# Designing an antibody Fv against a GFA family protein

The target is a GFA family protein from Rhodobacterales.

Target sequence: MTGALEGQCMCSAVSVIATPTQPYITACNCDNCKRWTGGMNFAFEADANTVRIEGPVKTIALMPWAERGFCSKCGSGVFYRVTAEGPMKGLLKLSAGLFPDATGLPVGIEFYADERPAAFDLSHDHKTMTRAEVEALFSDNEETRR

Starting Fv, with each chain numbered sequentially: VH: QVQLVQSGAEVKKPGSSVKVSCKASGYNILDYNMHWVRQAPGQGLEWIGYIIPLLGDAEYNQKFKDKATITADESTNTAYMELSSLRSEDTAVYYCARLEIRSAYWGQGTLVTVSS VL: DIQMTQSPSTLSASVGDRVTITCSASSSNENLHWYQQKPGKAPKLLIYTVSKRASGVPARFSGSGSGTEFTLTISSLQPDDFATYYCHQVDGDTRTFGQGTKVEVK

In silico complex, binder last:
Amino acid sequence: MTGALEGQCMCSAVSVIATPTQPYITACNCDNCKRWTGGMNFAFEADANTVRIEGPVKTIALMPWAERGFCSKCGSGVFYRVTAEGPMKGLLKLSAGLFPDATGLPVGIEFYADERPAAFDLSHDHKTMTRAEVEALFSDNEETRR
Amino acid sequence: QVQLVQSGAEVKKPGSSVKVSCKASGYNILDYNMHWVRQAPGQGLEWIGYIIPLLGDAEYNQKFKDKATITADESTNTAYMELSSLRSEDTAVYYCARLEIRSAYWGQGTLVTVSS
Amino acid sequence: DIQMTQSPSTLSASVGDRVTITCSASSSNENLHWYQQKPGKAPKLLIYTVSKRASGVPARFSGSGSGTEFTLTISSLQPDDFATYYCHQVDGDTRTFGQGTKVEVK
């Protein structure tokens, strides 16, 4: 549905081409996403085989189940990738803010909505999930609990 | 209408230096990296390095880190590459280029000839 | 250091021929692109990301491959296609060109 999108980091050293696999972005309110971004983590899922990234990207794997990529020059968040074995392995989410043409995509799902800071208010109705609901999706994955 | 216009051809003696300019029009150089590539006569393309103009940071192919210095000047929308300690094997056409995943914009090239 | 080898170095062909150029890279990645260069001119991007045509590039140009082996194909050579072709690989912020393949009139 949505074609390939082109994005870049804040300093322009990192370039990304990615095609969303869903017609929406996600918003995540978990603690790590809030610490990483200073707000909600707005991202879209992409098929890793179709994503191309050029430039100085560094990865950090603070948790055993996932890694985060960022521009090593300016710090812009680029992607989140699940590395844990299981059905979610290889799930790749691109930071939506890198992509000017992603601004037309609505939020489709808000994760950890019960942990949304009071100051945040999204303008449209969308599916929400609490921490308990998210954890229930991963009940067989010991590494996904946070 | 992105254009990259380079300075004119140079003839230099061994041991001297040269500074090639690359003036951008149609966009702000702070928004994109600028690469430099050379091509010796009858030879292929060889990547020298690039600058991130917003940060003033440059990165180089290891072969050229002691030969080339890449800079940018926001006020004139111009990138520069300086080559030092010129030798005859540095004779080449030098290109600036804005290289993106789906598009590329190249300057017209600057011939630098190093001869006694 | 990435090493890239193109084959053949020179290829003689006639208008209408199918032309195939190969590129072998020392490291596996698919940030691989193809450029066309005519004498006295700057290179022009033809194919990005193995197989995608850049804007304005005719459909007779196609790319394929994976891992370390890649191919540029011109399905029916036109007079405008006599040129030198380069593969180009990007690994992080490092860029490497193949040595080039010159396509000449037979």

All structures and effects described here were predicted, and none comes from a binding measurement.

## The target's strands and Gly55 loop

The first mutant put asparagine in place of VH Asp31, isoleucine in place of VH Asn33 and tryptophan in place of VH Ile101. It was a better predicted binder than the starting Fv and became the working design. Ile101, in CDR-H3, had rested on target Ser15, Val16, Ile17 and Glu54. The broad tryptophan ring covered these, reached target Glu6, Arg52 and Ile53, and added a hydrogen bond to Ser15.

In CDR-H1, Ile33 still lay against target Ala13 and now also touched Ser12, bonding to it through its backbone. Asn31 kept the backbone hydrogen bond to target Gln8 but lost the one to Ser12. Elsewhere, VH Leu54 reached target Met10, while VL Asp93 left target Gly55 and VL Arg95 lost its salt bridge to target Glu54. Wider coverage of the strands is a plausible reason for the gain, though no single mutation can be credited.

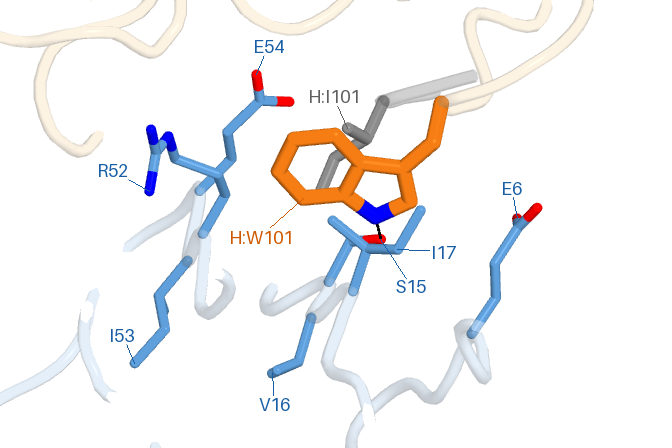
Tryptophan in place of VH Ile101, with the old side chain gray, the new one orange, and target residues including Ser15, Ile17 and Glu54 blue. Dashes in these pictures mark polar contacts in a single prediction; a bond that most other predictions lack is treated as absent in the text.

Arginine in place of VL Tyr48, a framework residue, made a far poorer predicted binder. Both side chains only grazed target Ile17, although the mutant lost the backbone hydrogen bond between VL Gly92 and target Gly55. The contacts hardly explain so large a drop. The tyrosine may have supported neighbouring loops in a way that a flexible, charged chain could not.

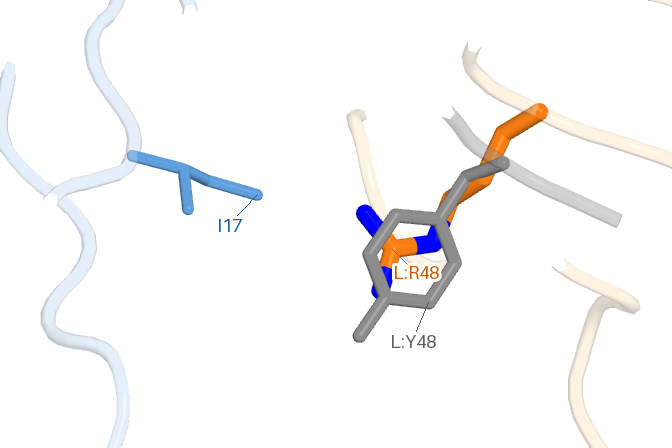
Arginine in place of VL Tyr48, with target Ile17.

With threonine in place of VL Gly92 in CDR-L3, the Fv was a poorer predicted binder. Glycine had bonded backbone to backbone with target Gly55, whereas threonine only brushed Gly55 and Pro56. VL Asn31 and His33 also lost their contacts with target Glu54, although VL Arg95 regained its salt bridge there. A branched side chain probably hindered the close backbone approach that glycine allowed.

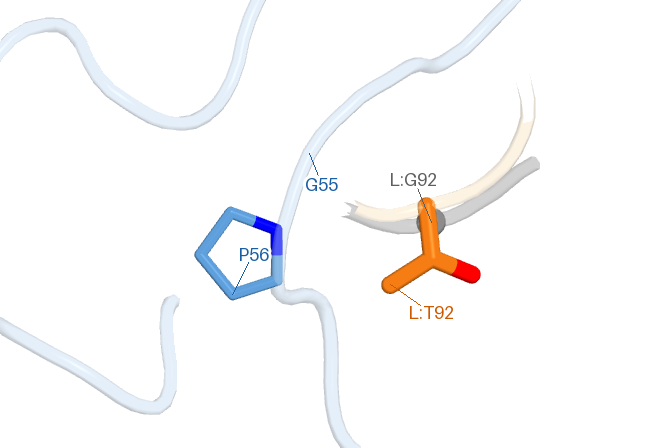
Threonine in place of VL Gly92, with target Gly55 and Pro56.

Lysine in place of VH Trp101 gave a far poorer predicted binder, which could not be placed reliably on the target. Although target Glu6 and Glu54 bordered the site, a positive charge was no substitute for the ring. The patch around target Val16 and Ile17 seemed to need nonpolar bulk, which isoleucine had supplied in part and tryptophan more fully.

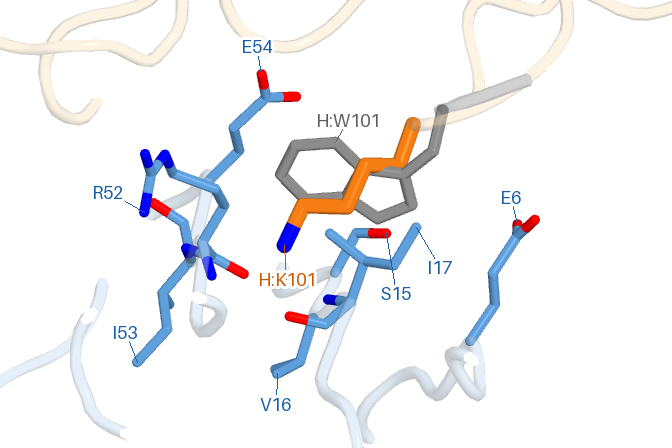
Lysine in place of VH Trp101, laid onto the earlier design's pose, with target residues including Glu6, Val16, Ile17 and Glu54.

## CDR-L1, CDR-L3 and the neighbouring VH loops

The next mutant combined tyrosine in place of VH Arg102, tyrosine in place of VL Asn31 and histidine in place of VL Asp93. It was a far poorer predicted binder, with no dependable binding position. Arg102 had formed a salt bridge with target Glu6, bonded to the backbone of Ala4 and leaned on Ile17. VL Asn31 had bonded to the backbone of target Ile53, and Asp93 had touched target Pro56. Rings may have suited these polar contacts badly, but their separate effects were unresolved.

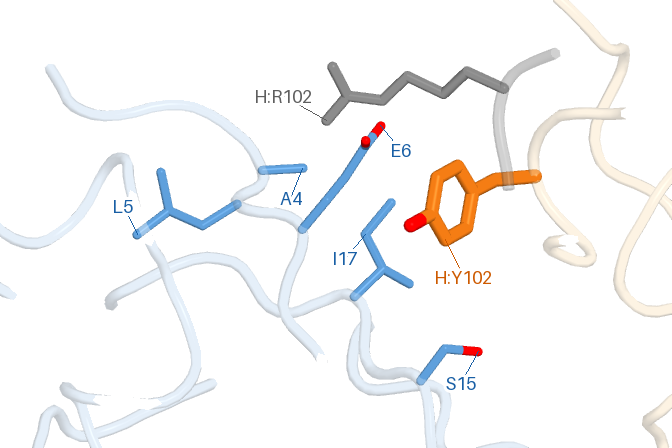
Tyrosine in place of VH Arg102, with target residues including Ala4, Glu6 and Ile17.

Threonine in place of VL Gly92, lysine in place of VL Asp93 and phenylalanine in place of VL Arg95 together produced a far poorer predicted binder. Its position on the target was uncertain. The mutations altered the glycine bonded to target Gly55, reversed the charge beside target Pro56 and removed a positive charge near target Glu54. Threonine alone had cost less, so one or both of the other mutations probably added to the loss.

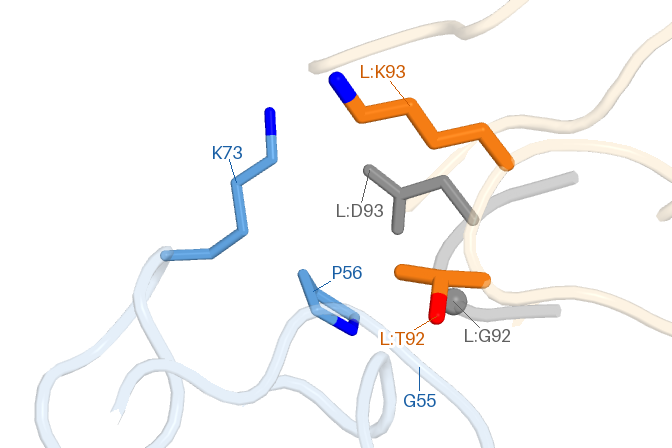
Threonine in place of VL Gly92 and lysine in place of VL Asp93, with target Gly55, Pro56 and Lys73.

A mutant with isoleucine in place of VH Leu54, isoleucine in place of VL Asn31 and glycine in place of VL Asp93 was a poorer predicted binder. VH Ile54 kept target Cys11 but no longer reached Met10. VL Ile31, whose side chain cannot hydrogen bond, only skimmed target Arg52 and Ile53, and Gly93 made no lasting contact. The bonds from VL His33 to target Glu54 and VL Gly92 to target Gly55 also disappeared, though VL Arg95 paired with Glu54 again. Any of these losses could have contributed.

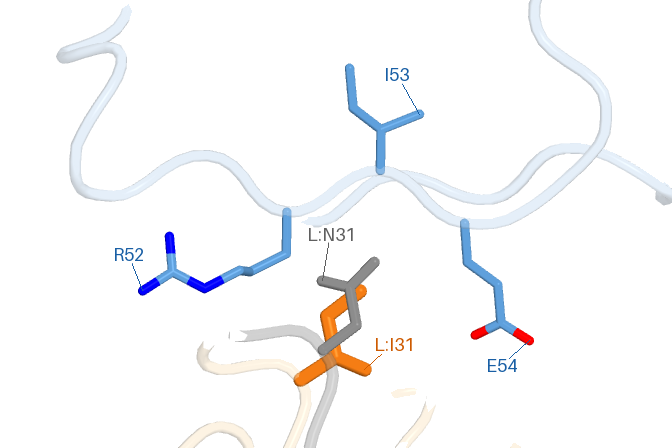
Isoleucine in place of VL Asn31, with target Arg52, Ile53 and Glu54.

On its own, lysine in place of VL Asn31 made the Fv a far poorer predicted binder, and no convincing complex emerged. The short asparagine had bonded to the target's Ile53 backbone while resting against Glu54. Lysine was probably too long for that arrangement, and nearby target Arg52 may have repelled it. The tyrosine and isoleucine mutants, though they carried other mutations, were consistent with a need for a compact amide here.

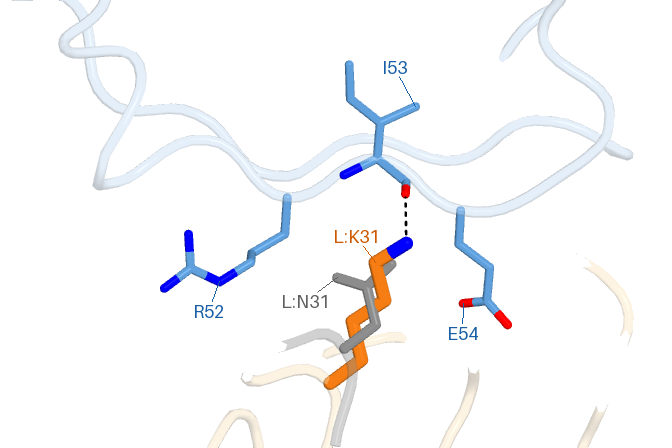
Lysine in place of VL Asn31, with target Arg52, Ile53 and Glu54.

## Around target Cys11, Ser15 and Pro56

Another mutant carried phenylalanine in place of VH Tyr32, methionine in place of VH Ile52 and serine in place of VL Thr49. The result was a far poorer predicted binder without a well-defined position. Tyr32 had only marginal contact with target Gln8 and Ser12, but Ile52 had nestled against target Cys11, Ala13 and Lys73, and Thr49 against target Arg52. Each mutation was chemically modest, so the fit may have depended on exact shape, though the responsible position remained unknown.

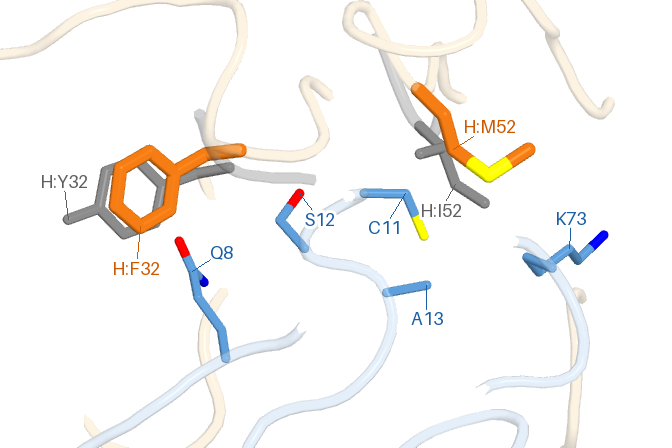
Methionine in place of VH Ile52 and phenylalanine in place of VH Tyr32, with target Gln8, Cys11, Ser12, Ala13 and Lys73.

Arginine in place of VH Glu100 gave a better predicted binder, and this mutant became the working design. The glutamate had sat close to the like charge of target Glu6. Arginine lay against target Ser15 and hydrogen bonded to Gln8, Ser15 and the backbone of Ser12. It formed no salt bridge with Glu6, so the benefit probably came from relieving repulsion and from its guanidinium group reaching these uncharged partners.

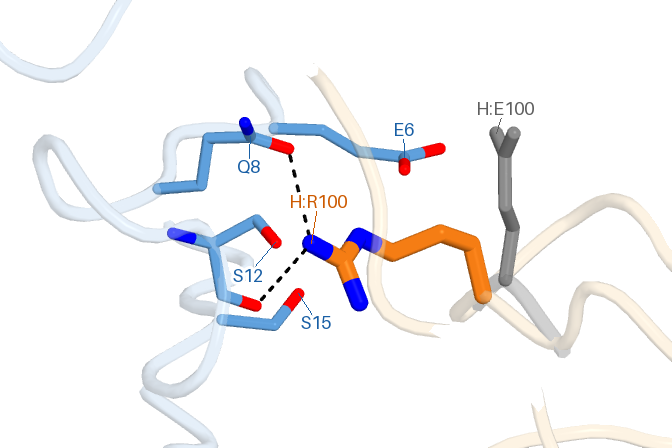
Arginine in place of VH Glu100, with target Glu6, Gln8, Ser12 and Ser15.

Leucine in place of VL Asp93 left the Fv a poorer predicted binder. It touched target Gly55 as well as Pro56, VH Asp57 gained a salt bridge to target Lys73, and VH Arg102 gained a backbone bond to target Glu6. However, VL Asn31 and His33 both lost hold of target Glu54. The extra nonpolar contact may have shifted VL away from more valuable interactions.

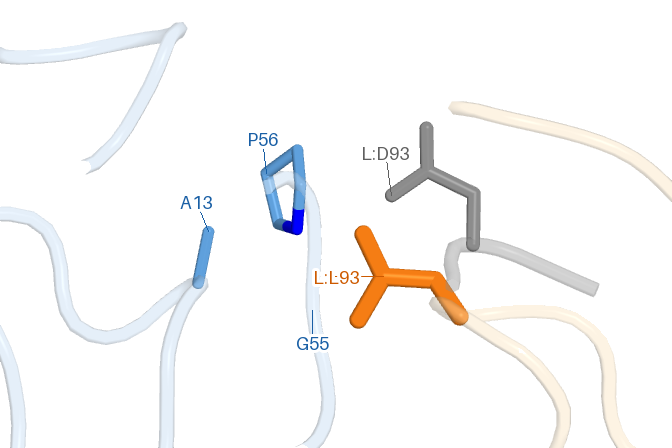
Leucine in place of VL Asp93, with target Ala13, Gly55 and Pro56.

With threonine in place of VH Tyr32, tryptophan in place of VH Tyr50 and tyrosine in place of VH Leu55, the mutant was a far poorer predicted binder. It could not be positioned with confidence. Leu55 had fitted against target Cys11 and Lys73, while both original tyrosines had met the target only lightly. Larger rings may have crowded CDR-H2, or CDR-H1 may have needed Tyr32 for support, and this mutant could not distinguish the two.

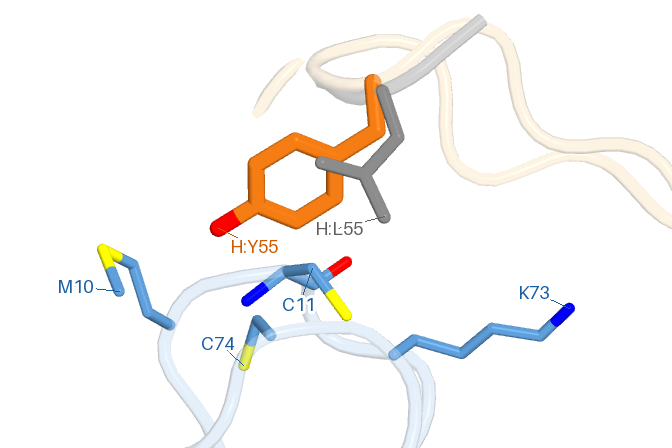
Tyrosine in place of VH Leu55, laid onto the earlier design's pose, with target Met10, Cys11, Lys73 and Cys74.

## CDR-H3 and CDR-H1 near target Glu6 and Gln8

Isoleucine in place of VH Arg102 yielded a poorer predicted binder. It still touched target Glu6, but the salt bridge, the bond to the Ala4 backbone and the contact with Ile17 were gone. So were the bonds from VH Arg100 to target Ser15 and VL Gly92 to target Gly55. This site appeared to need arginine's reach and charge, which the earlier tyrosine had not matched either.

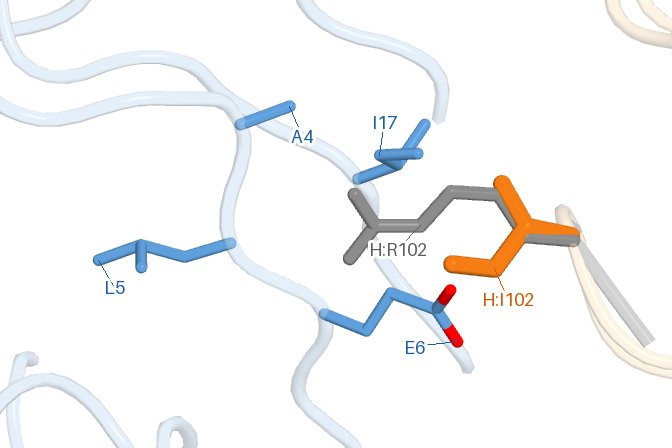
Isoleucine in place of VH Arg102, with target Ala4, Leu5, Glu6 and Ile17.

Serine in place of VH Asn31 made neither a better nor a poorer predicted binder, and asparagine was retained. Both residues bonded to target Gln8 through their backbone, as the original aspartate had, which probably explains why the side chain mattered little.

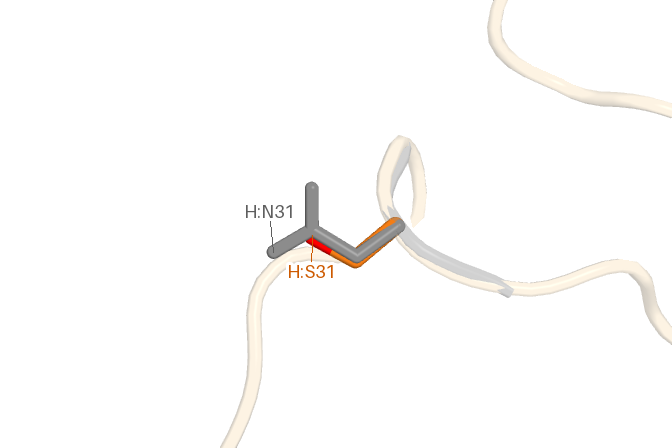
Serine in place of VH Asn31, with no target residue close enough to be drawn.

Lysine in place of VH Arg100, valine in place of VL Glu30 and asparagine in place of VL Asp93 added up to a poorer predicted binder. Lysine kept hydrogen bonds to target Gln8, Ser12 and Ser15, though it no longer lay against Ser15, and Asn93 still touched target Pro56. Val30 touched target Arg52 but could not replace the glutamate's salt bridge. VH Trp101 traded its bond to target Ser15 for a backbone bond to Glu6, and VH Tyr32 settled against target Gln8. The lost salt bridge was a plausible cause, but it was not tested alone.

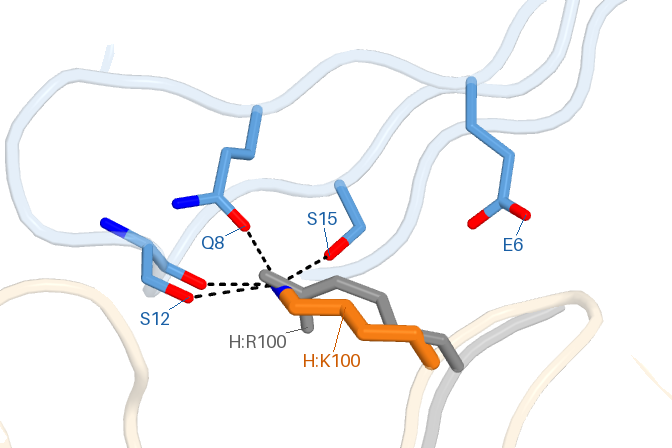
Lysine in place of VH Arg100, with target Glu6, Gln8, Ser12 and Ser15.

When serine stood in place of VH Arg100, the Fv was a poorer predicted binder. The short side chain made only glancing contact with target Glu6 and none of arginine's hydrogen bonds. VL Gly92 also lost its bond to target Gly55, while VL Asp93 gained a salt bridge to target Lys73. Since serine also avoids the charge clash, arginine evidently contributed more than the removal of glutamate.

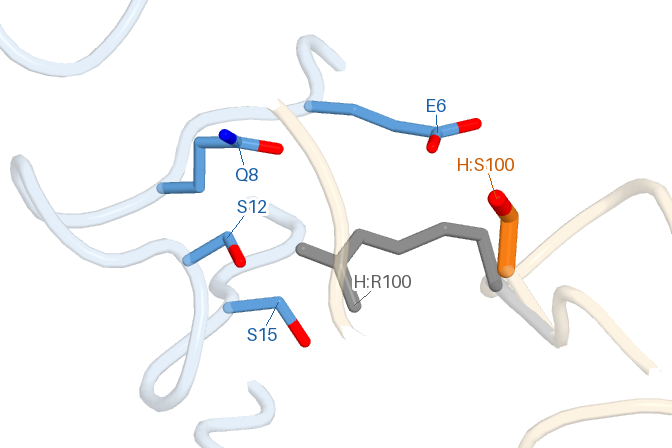
Serine in place of VH Arg100, with target Glu6, Gln8, Ser12 and Ser15.

## The interface as a whole

The best design carried VH Asn31, Ile33, Arg100 and Trp101, with VL unchanged. It was a far better predicted binder than the starting Fv, and its interface was modelled with confidence.

Final sequence: VH: QVQLVQSGAEVKKPGSSVKVSCKASGYNILNYIMHWVRQAPGQGLEWIGYIIPLLGDAEYNQKFKDKATITADESTNTAYMELSSLRSEDTAVYYCARLRWRSAYWGQGTLVTVSS VL: DIQMTQSPSTLSASVGDRVTITCSASSSNENLHWYQQKPGKAPKLLIYTVSKRASGVPARFSGSGSGTEFTLTISSLQPDDFATYYCHQVDGDTRTFGQGTKVEVK

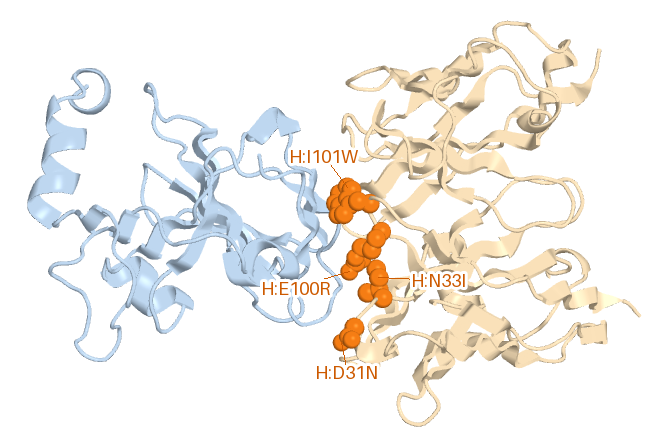
The whole final complex, with the target pale blue, the binder pale orange and side chains that differ from the start as orange spheres.

The predictions favored a CDR-H3 with a large aromatic residue at VH 101, spanning the target's strands from Glu6 across Ile17 to Glu54. They favored an arginine on each side, with VH 100 bonding to target Gln8, Ser12 and Ser15, and VH 102 pairing with target Glu6. Aliphatic residues at VH 33, 52, 54 and 55 covered the target's Met10 to Ala13 loop, although none was tested alone. VH 31 accepted either asparagine or serine.

In VL, the predictions favored asparagine at 31 against the target's Ile53 backbone, glycine at 92 against target Gly55, and retaining Tyr48 and Asp93. The salt bridge from VL Glu30 to target Arg52 and the bond from VL His33 to target Glu54 also appeared worth preserving. They argued against an acidic or short residue at VH 100, lysine at VH 101 or VL 31, and nonpolar replacements that gave up a salt bridge or displaced neighbouring hydrogen bonds.